# Nanobody replacements at the surface of an acyl carrier protein

The nanobody covered a largely helical, hydrophobic surface of an acyl carrier protein from Actinomycetes, bordered by loops bearing charged side chains. All structures and binding changes reported here were computed, not measured.

Target sequence: MTALVLQRLTELMVQCGDRDPAVDVALDDSIGDLSFEELGFDSLSLFNMCLQIENTYPVRLALDDVLAAETPNGLIDLVNENLSRSA

Starting binder sequence: QVQLQESGGGLVQAGDSLRLSCAASGRIDSSWVMGWFRQAPGKEREFVAASQRNTLYADSVKGRFTISRNNAKNTVYLQMNSLKPEDTAVYYCVAFNFAARRRGGSENEWVYWGQGTQVTVSS

Folding the sequences together gives this model.
Amino acid sequence: MTALVLQRLTELMVQCGDRDPAVDVALDDSIGDLSFEELGFDSLSLFNMCLQIENTYPVRLALDDVLAAETPNGLIDLVNENLSRSA
Amino acid sequence: QVQLQESGGGLVQAGDSLRLSCAASGRIDSSWVMGWFRQAPGKEREFVAASQRNTLYADSVKGRFTISRNNAKNTVYLQMNSLKPEDTAVYYCVAFNFAARRRGGSENEWVYWGQGTQVTVSS
């Protein structure tokens, strides 16, 4: 079972995020500690990203925990912690 | 004080339709996601549909369920068509806003849940 890493999350962010077009920040491997709001994501687009994670990885993410993850690195930590528990 | 009030549940036959409503009060506005989760007996609560600027559906309900929203009434609706016995569950309205966490406050100011409404689909 492969852990979630920033490069993979960035691919999902490009694929399924409906970003604010006024936000001019490239989604690359330097954005791990920027907030999802700073990256142009809203609550629904973040939630959609988490659904896609659940479709790809054998995890279930509680809505409260997802909303508490403020950054890509925070979400990565949440997902990988949940993967460890399901193993 | 924020409240979510669901209505429209009931007992129906497979193939029937139902429409659920959820009226929100308090600080919930068009900047909040509003949507639906459901929980069948012995199962975990699962996502059904959500609305903000766009709409989002669980794969299991795409093409059968439609979410809509009236921002002037602060109300979200779930039109459920072609109902199946596996749709039997308690349906919960939810409202959440990621930015509400950034503005501070207690942990109860950024996600709210309704009391739930029972939908039972008999075969």

Residues were numbered sequentially along each chain, without an antibody numbering scheme. At the start, the binder's CDR3 lay against target Ser43, Leu46, Phe47, Leu63, Leu67 and Ala68, while CDR2 and the framework reached target Leu44, Phe47 and Leu51. Each mutant was made from the running best, and its replacements were carried forward only if predicted binding improved.

## CDR2 and the base of CDR3

The first mutant carried glutamate in place of Asp59 in the binder's CDR2. Of the two, this mutant and the starting design, neither was predicted to bind better. Neither acidic side chain held a steady target contact. Binder Arg101 gained contacts with target Leu67 and Glu70, without evident benefit.

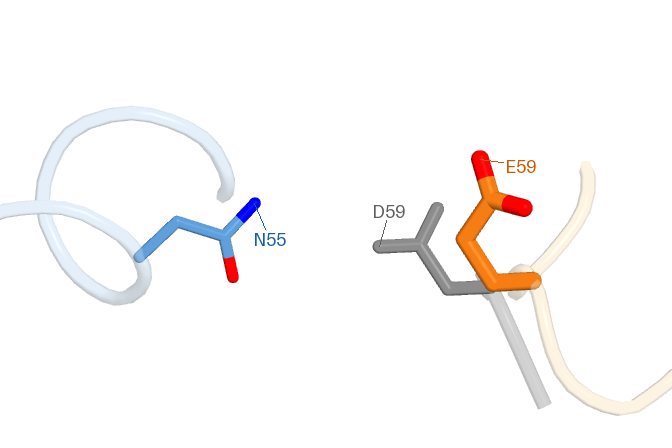
Glutamate in place of Asp59 near target Asn55, with the old side chain gray, the new one orange and target residues blue, as in all close-ups. The close-ups each come from a single predicted structure, whose polar contacts are dashed; the text follows the consensus of the predictions, so the two can differ.

With leucine in place of Trp110 in CDR3, the predicted interface was better, and this mutant became the running best. Tryptophan had rested on target Leu67 and Ala68, whereas leucine touched only Leu67. Binder Gln52 gained contact with target Asp42, and binder Phe98 with target Glu37 and Phe41, suggesting that the smaller hydrophobic residue let the loops settle more closely.

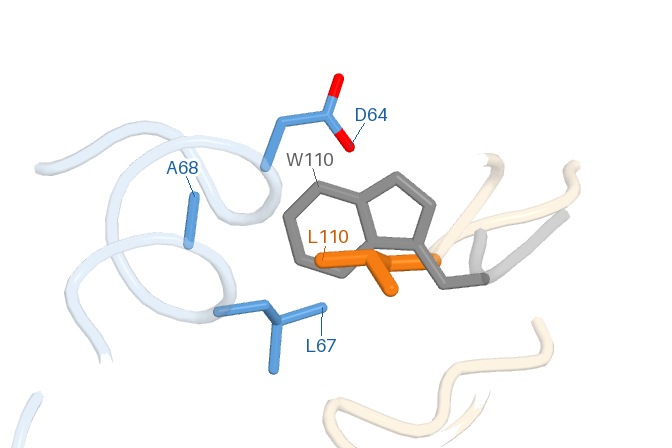
Leucine in place of Trp110, with target Asp64, Leu67 and Ala68.

## CDR3 and the target's acidic border

Tyrosine in place of binder Phe98 left predicted binding about as it was. The ring kept most of its packing, including target Phe36, Leu46 and Leu67, and the backbone hydrogen bond to Ser43 persisted. Tyrosine added hydrogen bonds to the backbone of target Glu37 and Phe41, but binder Gln52 lost its Asp42 contact and its bond to the Leu44 backbone, possibly offsetting the gain.

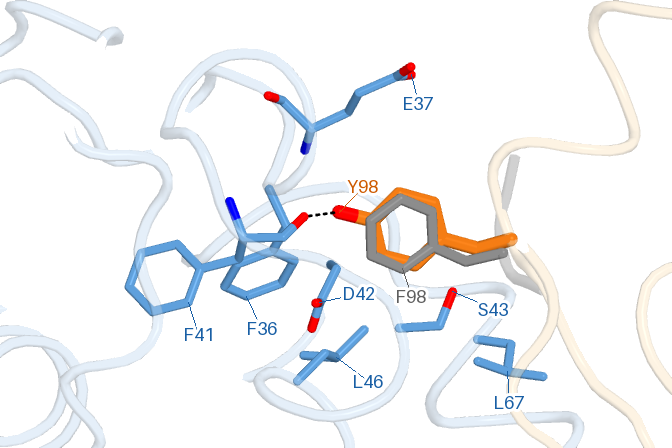
Tyrosine in place of Phe98, with target Phe36, Glu37, Phe41, Asp42, Ser43, Leu46 and Leu67.

For lysine in place of Arg53 in CDR2, predicted affinity was essentially unaltered. Arginine had formed salt bridges with target Asp18 and Asp42, while lysine made no lasting contact. These bridges apparently contributed little, as is common where water competes for charged groups.

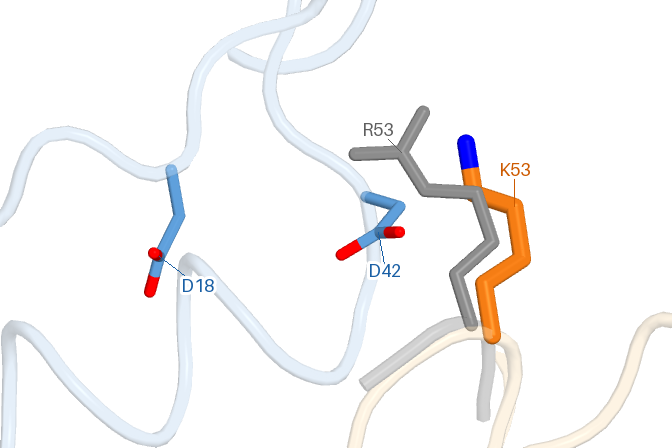
Lysine in place of Arg53, with target Asp18 and Asp42.

When serine was introduced in place of Arg102 in CDR3, modelled binding held steady. The short, neutral side chain gave up the salt bridge to target Glu37 and found no other partner, so this charge pair also appeared dispensable.

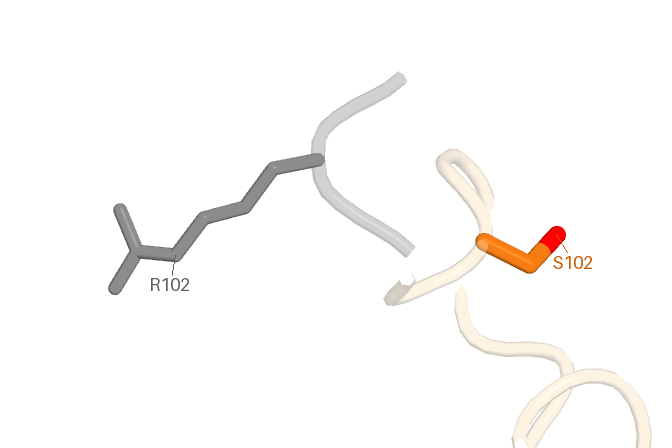
Serine in place of Arg102, with the old binder laid onto the new pose and no target residue close enough to be drawn.

## CDR3 over the hydrophobic helices

A double mutant combined tyrosine in place of Phe96 with arginine in place of Phe98. The direction of predicted binding was steeply downward. Binder Phe96 had covered target Ser43, Phe47, Leu63 and Leu67, with Phe98 alongside, but the mutant could not be placed reliably on the target. A hydroxyl or a charge may have been poorly tolerated on this nonpolar surface, although the two replacements could not be separated.

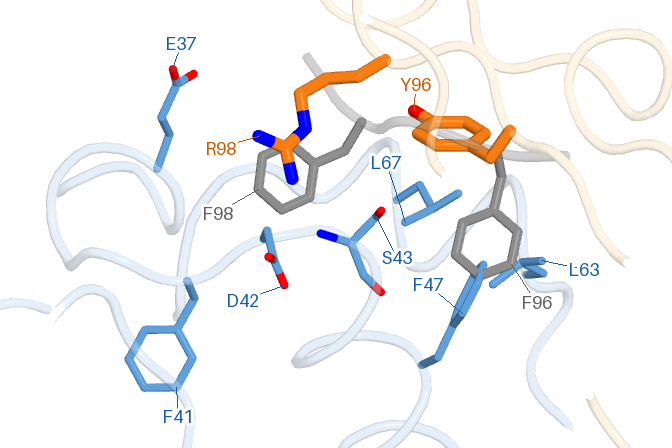
Tyrosine in place of Phe96 and arginine in place of Phe98, with target Glu37, Phe41, Asp42, Ser43, Phe47, Leu63 and Leu67.

Between the running best and a mutant with isoleucine in place of Phe96, the running best was by far the better predicted binder. Isoleucine kept only the contact with target Leu63, and binder Phe98 lost target Phe36, Glu37 and Phe41. Hydrophobicity alone seemed insufficient, and the flat ring probably bridged the helices while supporting the nearby loop.

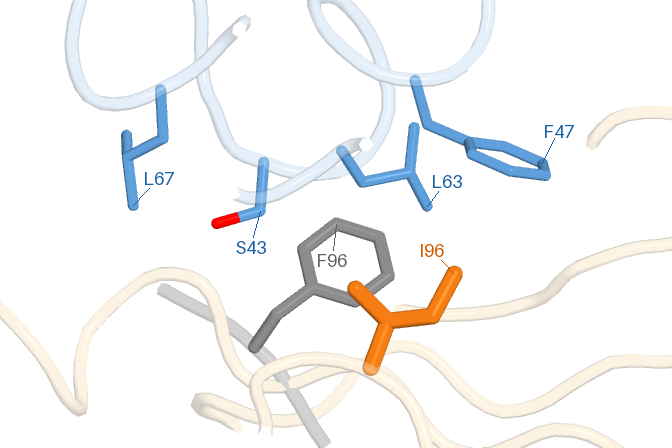
Isoleucine in place of Phe96, with target Ser43, Phe47, Leu63 and Leu67.

With isoleucine in place of binder Leu110, the predicted interface was likely equal to that of the running best. Both isomers rested against target Leu67, suggesting that a medium-sized aliphatic residue sufficed regardless of branching.

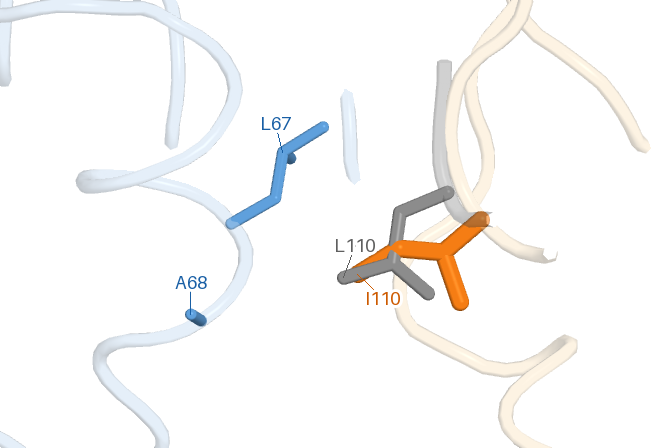
Isoleucine in place of Leu110, with target Leu67 and Ala68.

Asparagine in place of binder Phe98 had no clear effect on predicted binding. It lost target Phe36, Glu37, Phe41 and Asp42, but retained Ser43, Leu46 and Leu67, and added a second hydrogen bond to Ser43. Either that bond compensated, or the ring's outer contacts had been worth little.

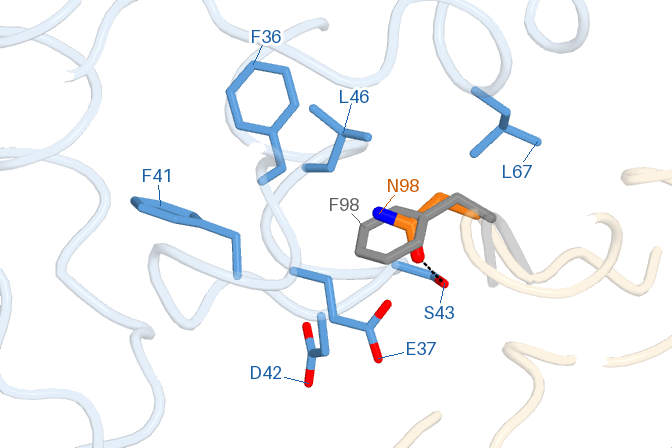
Asparagine in place of Phe98, with target Phe36, Glu37, Phe41, Asp42, Ser43, Leu46 and Leu67.

## The flanks around target Leu44 and Glu37

For phenylalanine in place of Leu56 in CDR2, predicted affinity was compromised. Leucine had fitted against target Leu44, Phe47 and Asn48, whereas the ring lay against Asn48 and Leu51. Binder Gln52 also lost its hold on target Asp42 and Leu44, so the bulkier residue may have displaced CDR2.

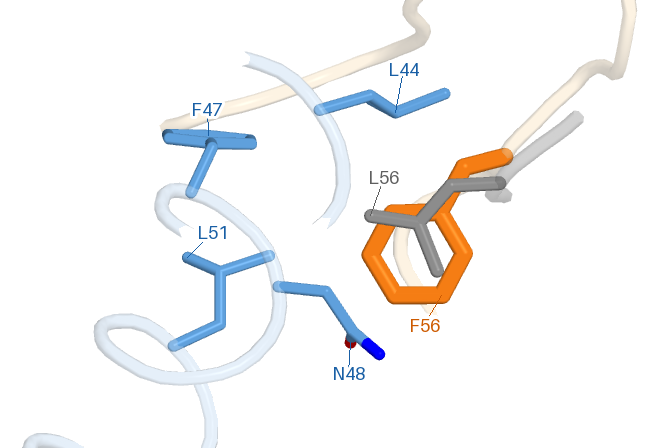
Phenylalanine in place of Leu56, with target Leu44, Phe47, Asn48 and Leu51.

Introducing lysine in place of binder Arg102 gave steady binding in the model. Lysine preserved the salt bridge with target Glu37 and also leaned against that residue. Together with the serine mutant, this pointed to a permissive position.

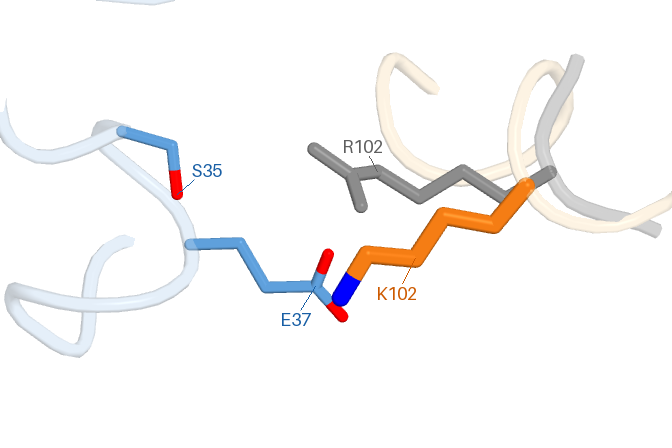
Lysine in place of Arg102, with target Ser35 and Glu37.

Glutamine in place of binder Leu56 was paired with leucine in place of Asn97, and predicted binding moved downward. Glutamine kept target Leu44 and hydrogen-bonded to Asn48, but lost Phe47. Position 97 only grazed target Ser43, before and after. Lost nonpolar packing was a plausible cause, but an effect of Leu97 on CDR3 could not be excluded.

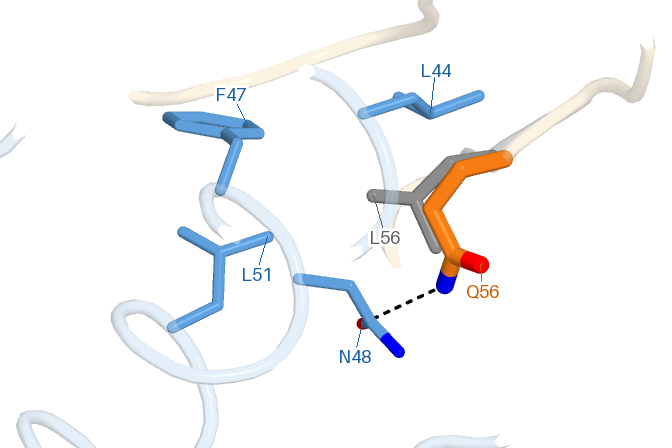
Glutamine in place of Leu56, with target Leu44, Phe47, Asn48 and Leu51.

## CDR3 between target Phe36 and Ala69

Another mutant carried tryptophan in place of binder Phe98 and phenylalanine in place of Ala99. Compared with the running best, it was much the better predicted binder, and both replacements were kept.

Trp98 retained target Ser43, Leu46 and Leu67, newly reached Phe47, Cys50 and Val66, and hydrogen-bonded to the Ala69 backbone. Ala99 had only brushed target Glu37, but Phe99 covered Phe36, Glu37, Phe41, Asp42 and Leu46, much of the former site of Phe98. The rings thus appeared to fill adjoining sites, although neither could be credited alone.

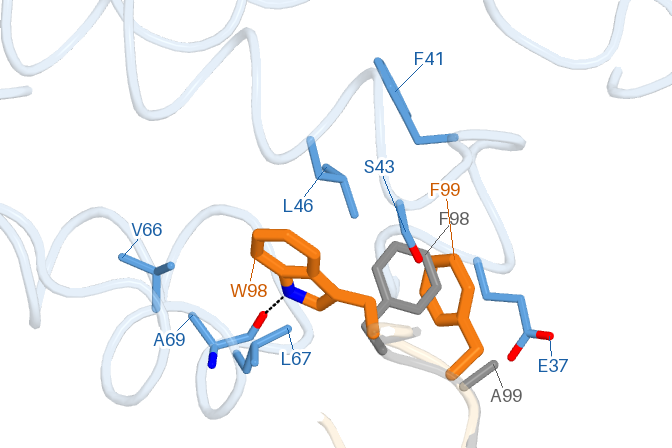
Tryptophan in place of Phe98 and phenylalanine in place of Ala99, with target Glu37, Phe41, Ser43, Leu46, Val66, Leu67 and Ala69.

With glutamate in place of binder Leu110 and proline in place of Val111, the predicted interface was worse than that of the new running best. Glutamate scarcely reached target Leu67, while proline kept valine's contacts with Asp64 and Leu67 and added Leu63. Binder Phe37 lost target Leu63, and binder Phe96 lost Ser43. A charge beside Leu67, a stiffened backbone, or both may have been responsible.

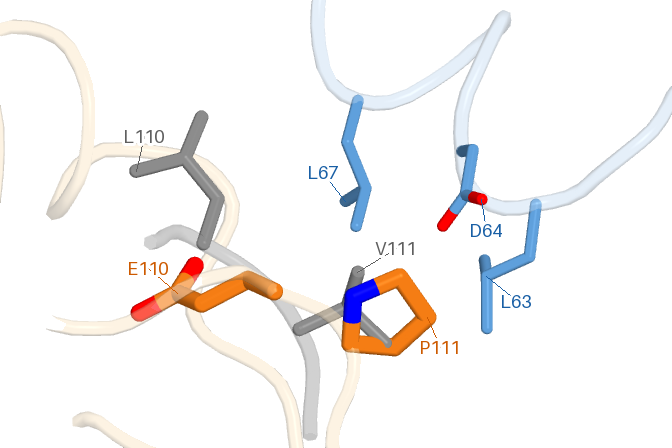
Glutamate in place of Leu110 and proline in place of Val111, with target Leu63, Asp64 and Leu67.

Isoleucine in place of binder Trp98 greatly weakened predicted binding. The Ser43 backbone-mediated bond survived, but contacts with target Phe47, Cys50 and Val66 disappeared, as did the bond to Ala69. Binder Phe99 also lost target Leu46. Position 98 had tolerated a small residue beside Ala99, but beside Phe99 the indole's reach and hydrogen-bond donor appeared important.

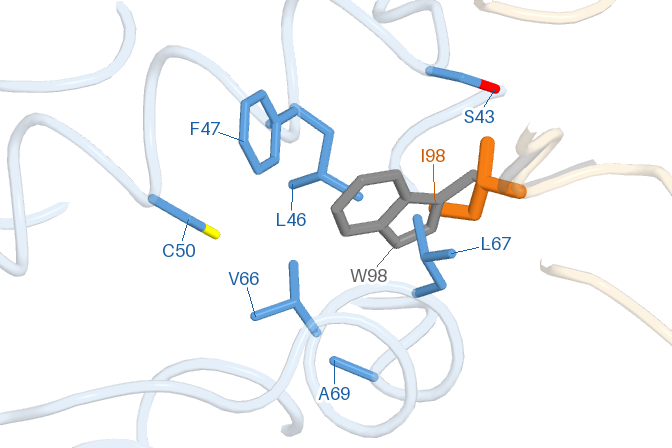
Isoleucine in place of Trp98, with target Ser43, Leu46, Phe47, Cys50, Val66, Leu67 and Ala69.

For tryptophan in place of binder Asn97, predicted affinity was reduced. Both residues made only marginal contact with target Ser43 and Leu67. Binder Phe99 lost target Phe41 and Asp42, and one peripheral salt bridge was exchanged for another, suggesting that the added bulk disturbed CDR3 without adding useful packing.

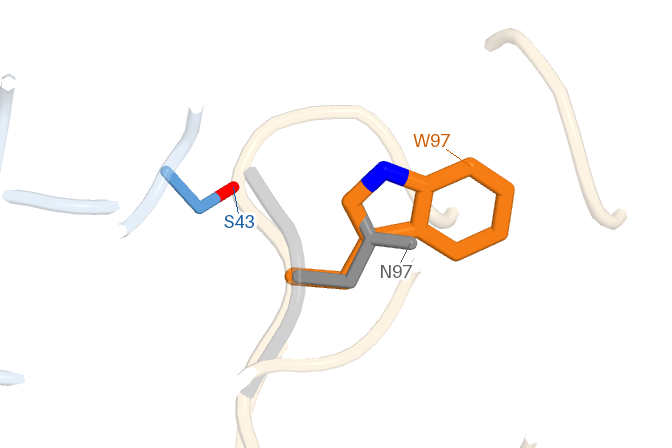
Tryptophan in place of Asn97, with target Ser43.

## The interface as a whole

The best design overall carried Trp98, Phe99 and Leu110. It was predicted to bind far better than the starting nanobody, with a confidently modelled interface.

Final binder sequence: QVQLQESGGGLVQAGDSLRLSCAASGRIDSSWVMGWFRQAPGKEREFVAASQRNTLYADSVKGRFTISRNNAKNTVYLQMNSLKPEDTAVYYCVAFNWFARRRGGSENELVYWGQGTQVTVSS

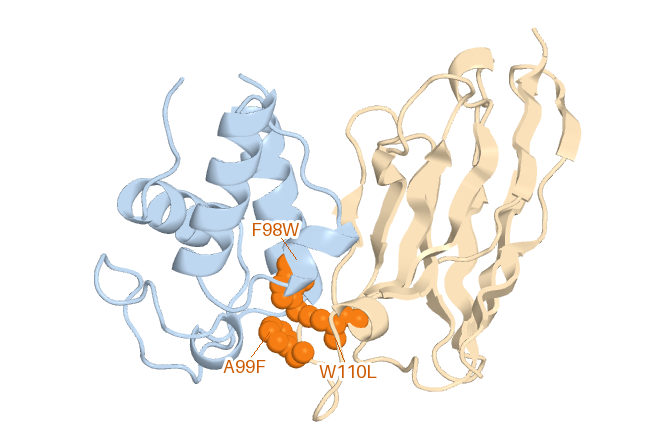
The final complex, with the target pale blue, the binder pale orange and side chains differing from the start shown as orange spheres.

The predictions favored an aromatic core in the binder's CDR3: Phe96 across target Phe47, Leu63 and Leu67; Trp98 reaching Cys50 and Val66, with hydrogen bonds to Ser43 and Ala69; and Phe99 against Phe36 and Phe41. On the flanks, they favored leucine at binder position 56, against target Leu44 and Phe47, and leucine or isoleucine at 110, against Leu67. Salt bridges from binder positions 53 and 102 appeared optional.

The predictions disfavored isoleucine in place of Phe96 or Trp98, and large rings at 56, 97 or 110. Polar or charged replacements at 56, 96 and 110 also fared poorly, although each was tested only alongside a second replacement.